Reshaping a minibinder for a Poribacteria oxidoreductase

Our target is an NAD(P)-dependent oxidoreductase from a Poribacteria bacterium.

Target sequence: MRILVTGAAGQVGSTVARGLRKRHQVRGHDRIPMPELDDTIVSDLNDFDAVLEATRGMDGVAHIGGLPGDDEWEPIHQSNIVGTYNVFEACRRNGVKRVAFASHVGVLSQYPRGITLTVDIVSTPVRFYTISKVFGESIAYSYAREHDMGCVCVRIGSFNLARDQPPNTLSI

Starting binder sequence: MDDDFTIVEVTATEKDGKIYVTVTSPDEEAVKEQVEQIKDIFDDYEVEETKDDNTVTLEFTKN

Co-folded model of the target and the binder:
């Protein structure tokens, strides 16, 4: 399959892209260069025309790109909200059939420990980053229902996993 | 539930030099796909897989 990975220069995205290259053709997208990949588009996620180009001819998209943690409203809004909408809409226009969205376990962080957490439990977002992930899950649900797009939201929880490890090192 | 949309939860912990990855979803096929991708990421590791209902735990050991 031909798969686009957004955020492919980041810790999570580069790891996912490396794994996917074992079985698939991978295109990378990020705001910075991705020297490990042969097929790349360097742009911001809020540049819809660039995102549209990046998704053209793809069988699937792993949307991992965005700010990886909490920040002020404007950066979160432009990257994680506008950018995520741009990815899903570009996928719809280009007939991309499968989209994976990197969400976060923090969307449920306000529930007490010991409560069984199901995928349909009510979200409890507190921070702009977490709110943006609830938005992304909602957009994925909407495109799946309205546009015959196969969407998977992966709620990622991680701990530091290596001695020189960056934060949030395990993901799709 | 519509097969076009699913949520998968993936968490990881490190204990005593081993990496434990847990994958859970009500959608068994989505769990299978995520487990395969995670195994490809950690293909340099020895892996032990344990299944309990819709939850798969992967234990990765380097060497």
């Amino acid at each position: 399959m031909r798969i686009l990975v957004t955020g492919a220069a980041g810790q999570v995205g580069s790891t996912v892209a490396r794994g996917l290259r074992k079985r698939h053709q991978v295109r990378g997208h990020d705001r910075i260069p991705m020297p490990e990949l042969d097929d790349t588009i360097v742009s911001d996620l809020n540049d819809f025309d660039a995102v549209l180009e990046a998704t053209r001819g793809m069988d699937g998209v792993a949307h991992i790109g965005g700010l990886p943690g909490d920040d002020e409203w404007e950066p979160i809004h432009q990257s994680n909200i506008v950018g995520t909408y741009n990815v899903f809409e570009a996928c719809r226009r280009n007939g991309v059939k499968r989209v994976a969205f990197a969400s976060h376990v923090g969307v449920l962080s306000q529930y007490p420990r010991g409560i069984t957490l199901t995928v349909d439990i009510v979200s409890t977002p507190v921070r702009f980053y977490t709110i943006s992930k609830v938005f992304g899950e909602s957009i994925a649900y909407s495109y799946a229902r309205e546009h015959d797009m196969g969407c998977v939201c992966v709620r990622i929880g991680s701990f530091n996993l290596a001695r020189d490890q960056p934060p949030n090192t395990l993901s799709i | 539930m519509d097969d076009d949309f699913t949520i998968v939860e993936v968490t990881a912990t490190e204990k005593d030099g081993k990496i434990y990855v847990t994958v859970t979803s009500p959608d068994e096929e989505a769990v299978k796909e995520q487990v395969e991708q995670i195994k490809d990421i950690f293909d340099d590791y020895e892996v032990e897989e344990t299944k309990d209902d819709n939850t798969v735990t992967l234990e990765f050991t380097k060497n």

All structures and effects here come from computation, and none from experiment.

We begin with F5I+V10A, and this variant's interaction is predicted to lose much of the starting design's strength. Both positions lie in the binder's first strand. F5 rests against target A140, Y141, A144 and C153, while V10 covers target V154 and makes backbone hydrogen bonds to R155 and G157. With both side chains smaller, no reliable complex emerges, perhaps because too much nonpolar surface is gone.

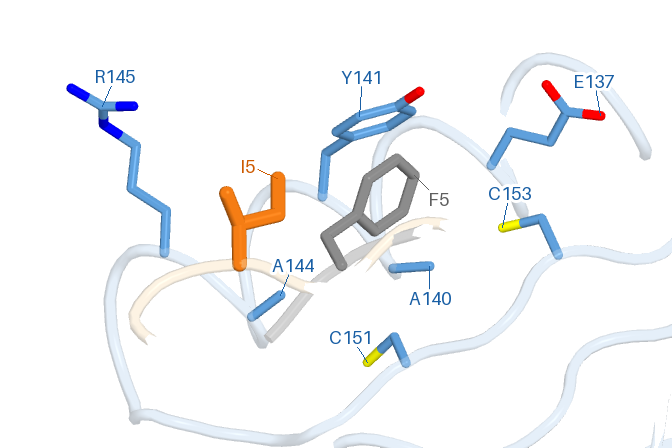
F5I near target A140, Y141, A144 and C153, with the old side chain gray, the new one orange and target residues blue. Only one of the repeated predictions is pictured each time, with dashes for its possible hydrogen bonds; the text follows the consensus of the predictions, so the two can differ.

Next, E14A+I41T is predicted to disfavor binding. In the strand, alanine still touches target L161, as glutamate did. In the binder's first helix, I41 lay against target T15, whereas the smaller, polar threonine only grazes T15 and G19. That looser fit may be the cost, though the substitutions come together.

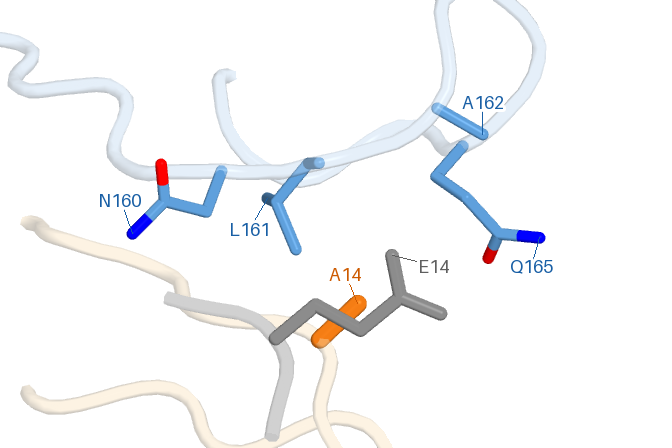
E14A beside target N160 and L161.

Note that D2F+I7F is expected to weaken the complex. Binder loop residue D2 trades a salt bridge with target R145 for simple contact. In the strand, F7 keeps target R155 but exchanges V119 for E137 and C153. Further along, binder A12 loses its backbone bond to target G157, so the ring may disturb the strand pairing.

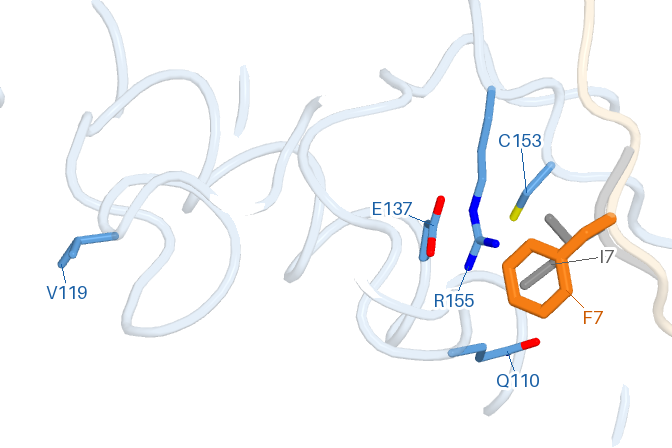
I7F among target V119, E137, C153 and R155.

With V8G+Q37K, the modelled interaction loses a great deal of strength. Binder V8 covers target V152 and pairs its backbone with C153 and R155, while Q37, in the helix, has no stable partner. The variant cannot be placed with confidence. Glycine removes a side chain and loosens the backbone, a plausible problem in a paired strand, but lysine may contribute too.

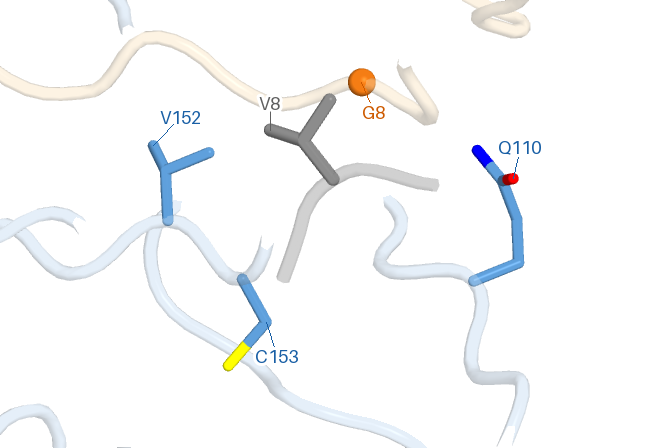
V8G beside target V152 and C153.

F5I+Q37W disfavors binding in the prediction. I5 retains target A140, Y141 and C153 but misses A144, and W37 reaches target L20. The binder shifts, and its backbone bonds to target C151 and G157 give way as one to S158 forms. So isoleucine at position 5 can still dock, although this pairing falls short.

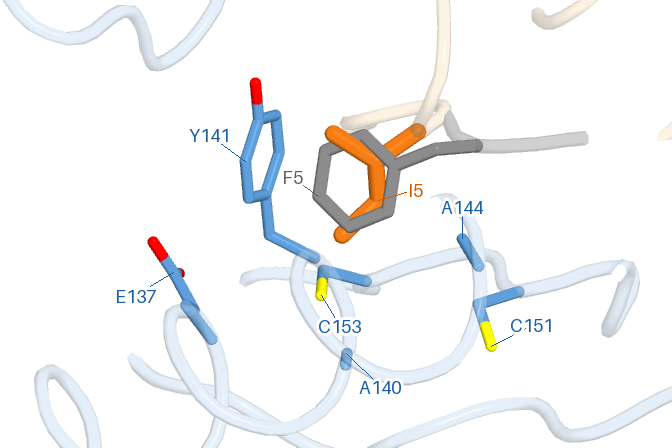
F5I facing target A140, Y141, A144 and C153.

We expect E14L+I41H to weaken the complex. Binder E14 touched target L161 and I41 touched target T15, but the variant has no dependable placement, so we have no new contacts to explain the result. This is, however, another setback involving a more polar residue at position 41.

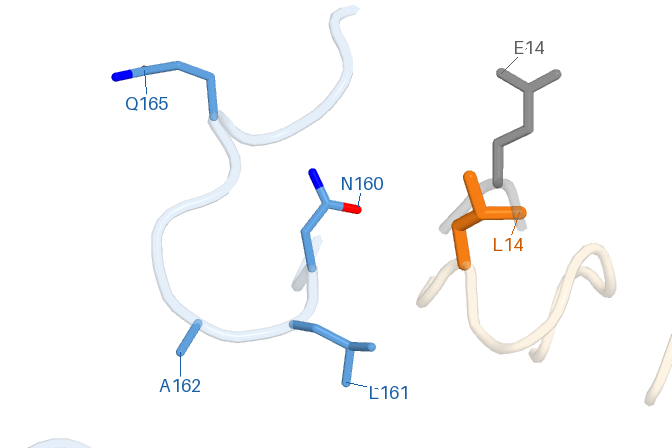
E14L near target N160 and L161.

The F5Q+E33Q variant's interaction is predicted to lose strength sharply. Glutamine replaces the binder's ring beside target A140, Y141 and A144, and also removes the charge that lets helix residue E33 form a salt bridge with target R98. No convincing arrangement is found, and either loss could be responsible.

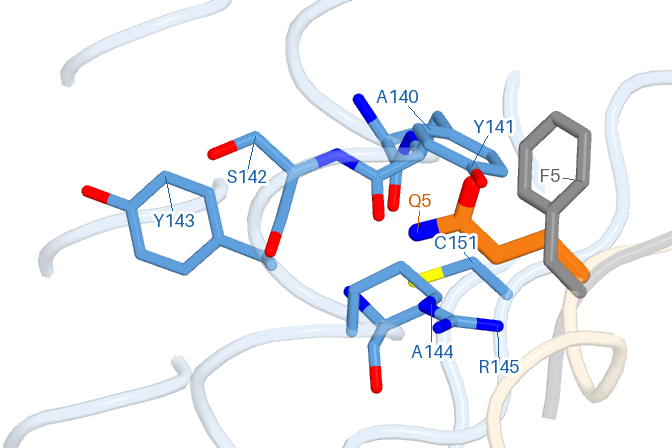
F5Q near target A140, Y141 and A144, with the variant laid onto the earlier design's pose.

I7E+V10T strongly disfavors binding in the model. Binder I7 lay against target V119 and R155, and V10 against V154. Again the binding mode is uncertain. Threonine has roughly valine's shape, so I suspect the trouble is polarity, from its hydroxyl, the new glutamate or both.

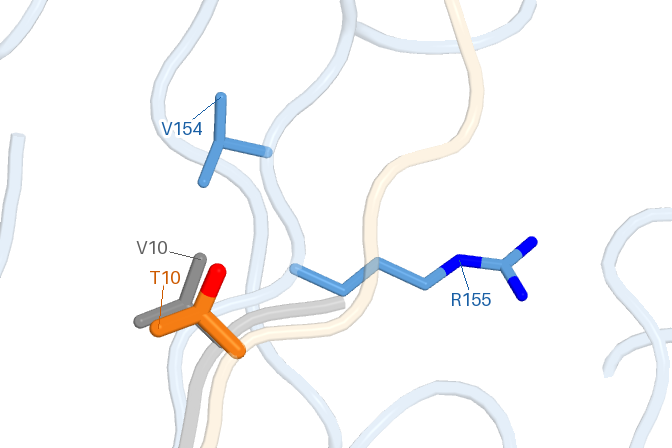
V10T beside target V154 and R155, with the variant laid onto the earlier design's pose.

Note that T13E+P26K is expected to strengthen the complex. In the strand, E13 touches target F159 just as threonine did, while in a binder loop, K26 gives up proline's contact with target V119. Elsewhere, binder E9 leaves target V105 and forms a salt bridge with R155. That may help, though the substituted residues' own contacts explain little. We carry both forward.

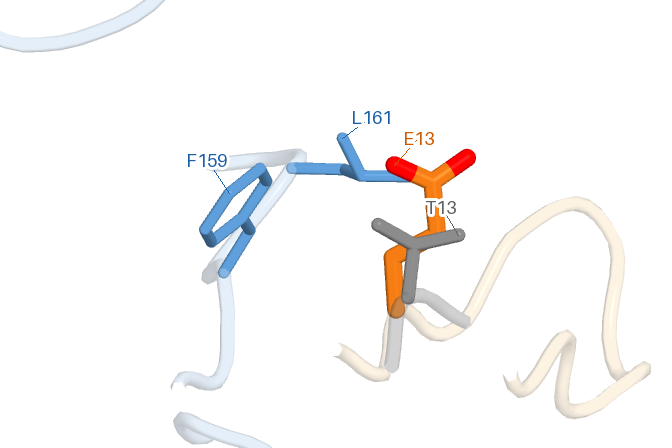
T13E beside target F159 and L161.

With E9K+E13P, the predicted interaction loses considerable strength against the best design so far. Lysine puts a positive charge where binder E9 paired with target R155. Proline, at the position touching target F159, removes a backbone hydrogen-bond donor from the strand. Both are plausible reasons why no trustworthy complex appears.

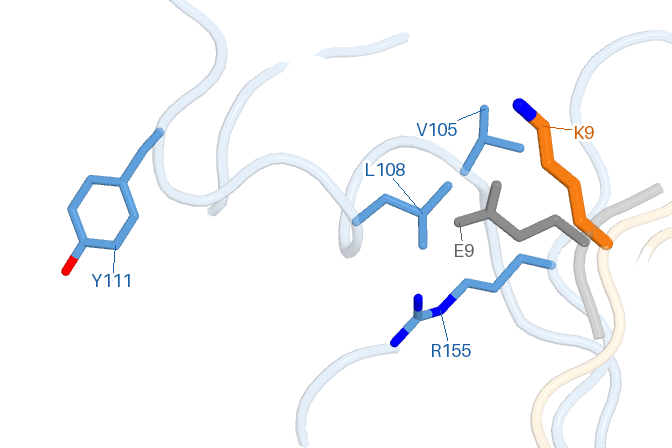
E9K near target V105, L108 and R155.

T11V+E36Q is predicted to favor binding. Strand residue T11 touched target G157 and F159, while valine only brushes F159. In the helix, Q36 stays against target R23 without glutamate's salt bridge. The binder shifts and its E9 also loses the bridge to target R155. These contacts do not account for the gain, but both substitutions stay.

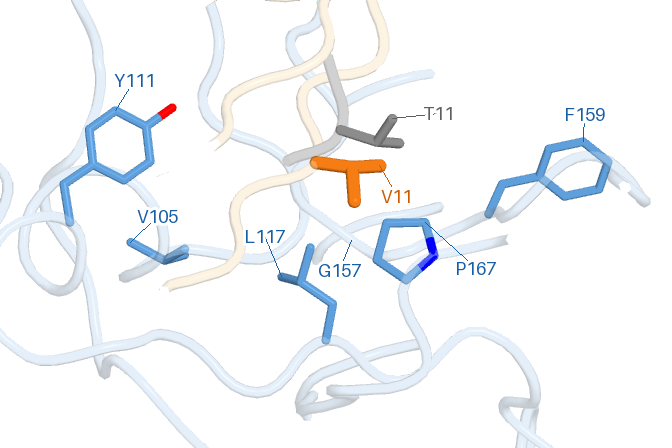
T11V near target G157 and F159.

D4N+Q37L is expected to strengthen the complex as well. Binder loop residue D4 sat near target D148, a like charge. Neutral asparagine hydrogen-bonds to D148, adds contact with M149 and G150, and keeps the backbone bond to C151. In the helix, Q37 had come to touch target L20, and leucine covers both G19 and L20. Less repulsion and a better nonpolar fit could each help, and we keep both.

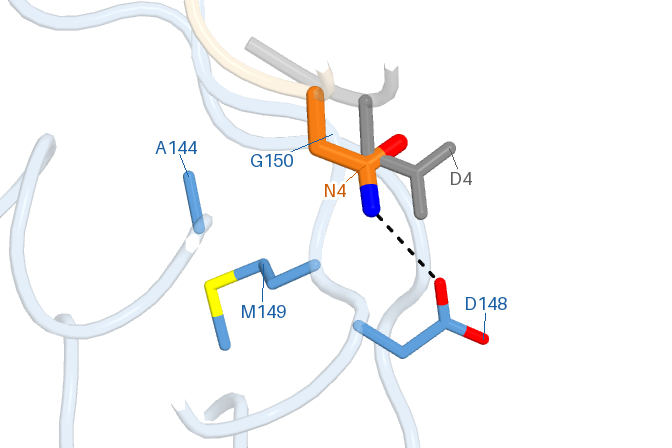
D4N beside target A144, D148, M149 and G150.

The modelled interaction of T6Y+D40Y loses a lot of strength against the best design so far. Binder Y6 preserves the strand's backbone bonds to target C151 and C153. Helix residue D40, though, touched target G19, K22 and R23, with a hydrogen bond to K22 and a salt bridge to R23. Tyrosine merely leans on R23, and binder Q36 and L37 lose contacts too. This points toward position 40, where a small acid suits the basic neighbors.

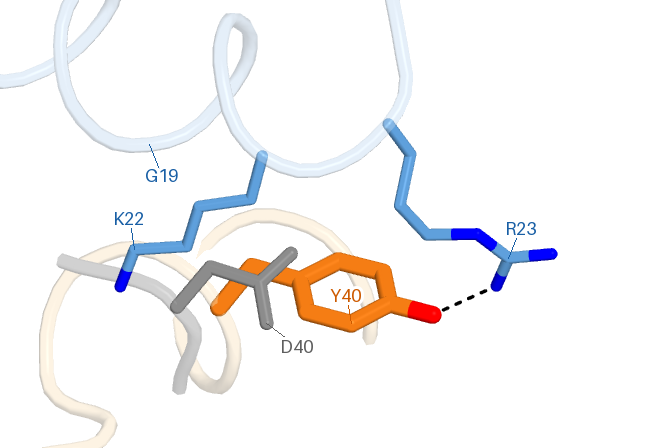
D40Y beside target G19, K22 and R23.

A12G+I41N disfavors binding, according to the prediction. Binder G12 keeps the backbone bonds to target G157 and F159, and N41 still touches target T15. Binder D40 loses target G19, while K26 gains a salt bridge to target D120. The contacts say little here; a floppier strand or a more polar helix face may be the cost.

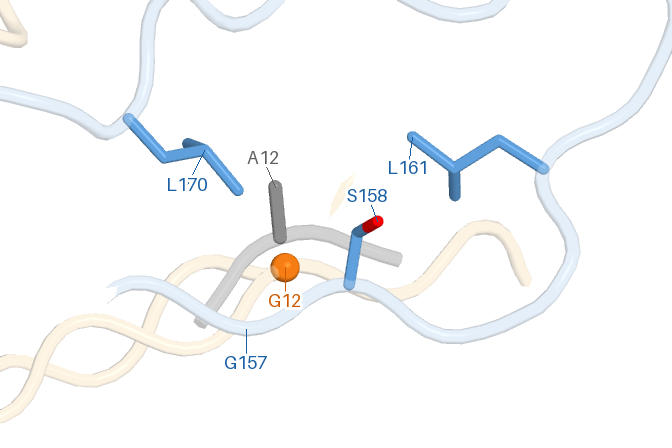
A12G near target G157, S158 and L170.

Note that M1S+A12L is expected to strengthen the complex. At the binder's tip, methionine had no lasting contact, and serine just skims target R145. In the strand, L12 keeps the backbone bonds to target G157 and F159 and reaches L161 and L170. That added nonpolar contact seems the likelier explanation, and both substitutions go forward.

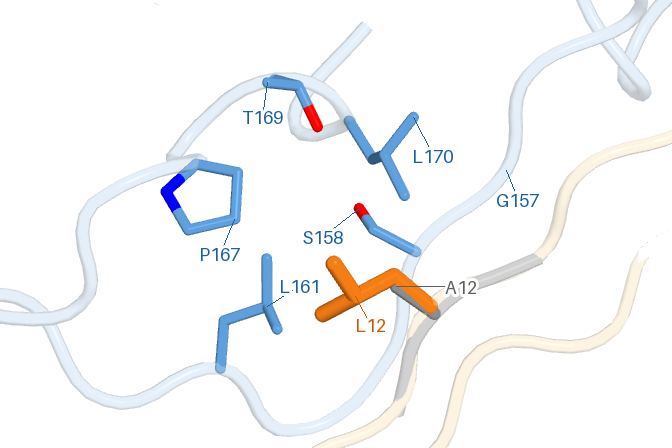
A12L near target G157, L161 and L170.

With I7L+E9Y, the predicted interaction gains strength over the best design so far. Binder L7 keeps target R155 and exchanges V119 for C153. E9 touched only target V105, but tyrosine lies against L108, V119, R155 and L170, hydrogen-bonding to R155 and the V119 backbone. A ring with a polar tip seems well suited to this mixed surface. Binder L12 loses target L161 and trades its bond to F159 for one to S158, yet the pair comes out ahead and is retained.

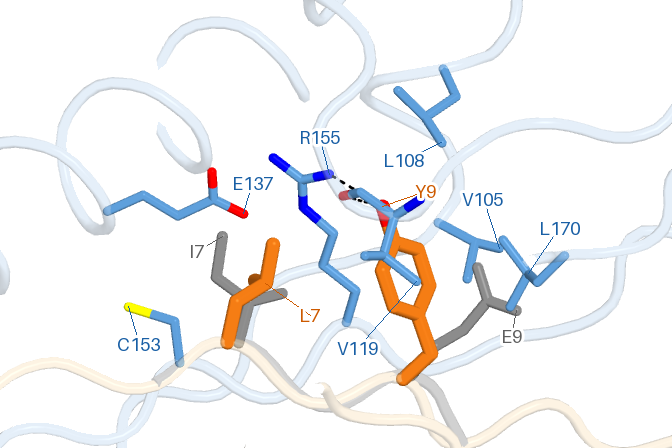
E9Y and I7L among target L108, V119, C153, R155 and L170.

S25V+E33D is predicted to disfavor binding strongly. Binder loop residue 25 loses a faint contact with target I172, and the shorter D33 still bridges to target R98. Binder Y9 moves its backbone-directed hydrogen bond from target V119 to T118. Such modest changes do not explain so large a drop.

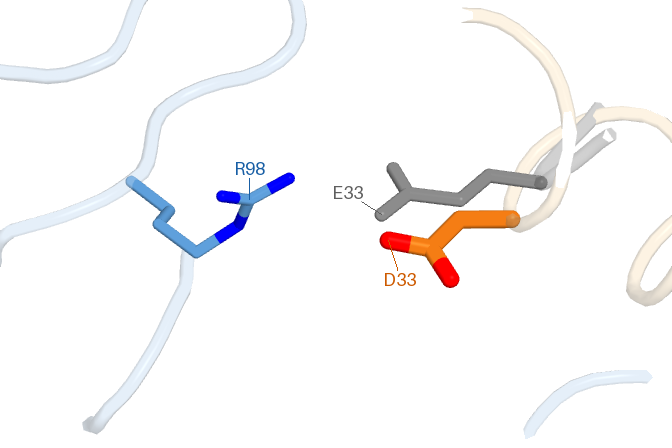
E33D beside target R98.

We expect L12I+K26Y to weaken the complex. Binder I12 bonds to the backbone of target G157 and F159, but lacks leucine's snug contact with G157 and its bond to S158. Loop residue K26 had come to touch target V119 and I172 and bridge to D120; tyrosine keeps only V119. Binder Y9 also loses its bond to V119. The missing charge and the altered branching could both matter.

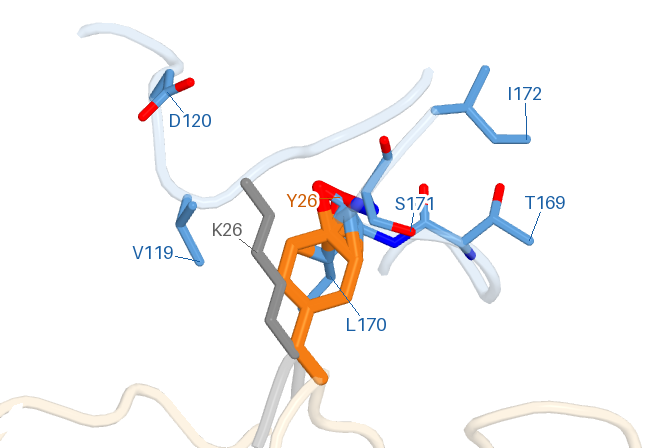
K26Y near target V119, D120 and I172.

For F5Q+L37D, the predicted interaction loses much of its strength against the best design so far. Binder Q5 makes only glancing contact with target A144 and R145 in place of the ring's broad fit, and D37 no longer holds target G19 and L20. The binder docks differently, as we might expect when two nonpolar contacts turn polar.

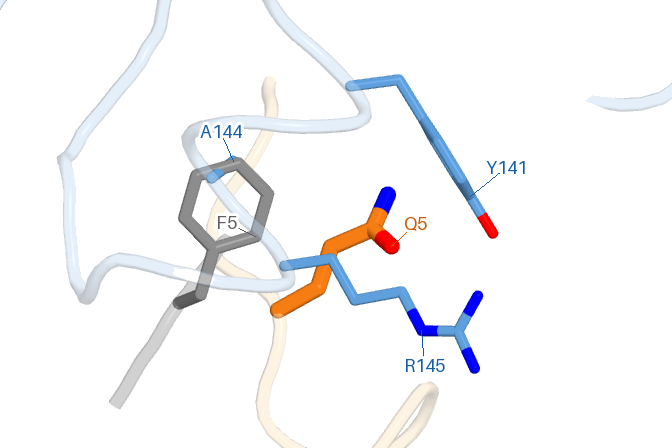
F5Q near target Y141, A144 and R145, with the old binder laid onto the new pose.

The best design overall therefore carries M1S+D4N+I7L+E9Y+T11V+A12L+T13E+P26K+E36Q+Q37L. It is predicted to bind far better than the starting design, with a confidently modelled interface.

Final binder sequence: SDDNFTLVYVVLEEKDGKIYVTVTSKDEEAVKEQVQLIKDIFDDYEVEETKDDNTVTLEFTKN

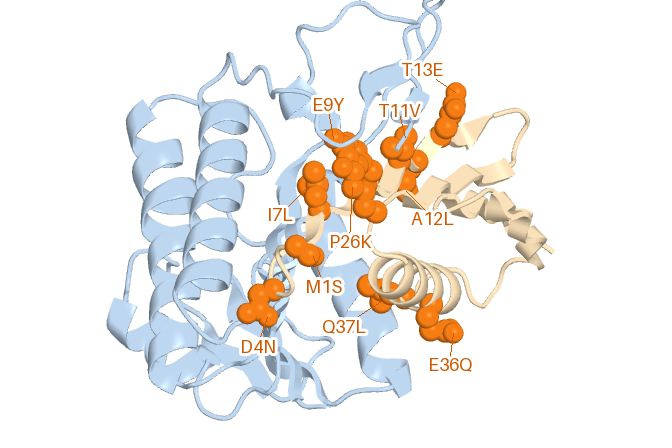
The whole final complex, with the target pale blue, the binder pale orange and side chains that differ from the start as orange spheres.

So what does this target want? Remembering that substitutions always came in pairs, the predictions favor a binder strand whose backbone, at positions 4, 6, 8, 10 and 12, pairs with target C151 through G157. Along it, they favor neutral asparagine at 4, phenylalanine at 5 against target A140, Y141 and A144, and tyrosine at 9 reaching target V119 and R155. Leucines at 7 and 12 and valines at 8 and 10 supply the aliphatic side chains.

On the binder's helix, the predictions favor nonpolar L37 and I41 against target T15, G19 and L20. Charged partners complete the interface: binder E33 for target R98, D40 for R23, D43 for K22 and K26 for D120. More salt bridges are not automatically better, since one improved design gave up two.

The predictions argue against glycine or proline in the paired strand, smaller or polar replacements at 5 and 10, lysine at 9, and an acid at 4 beside target D148. On the helix, they argue against charge at 37, a bulky ring at 40 and polar residues at 41.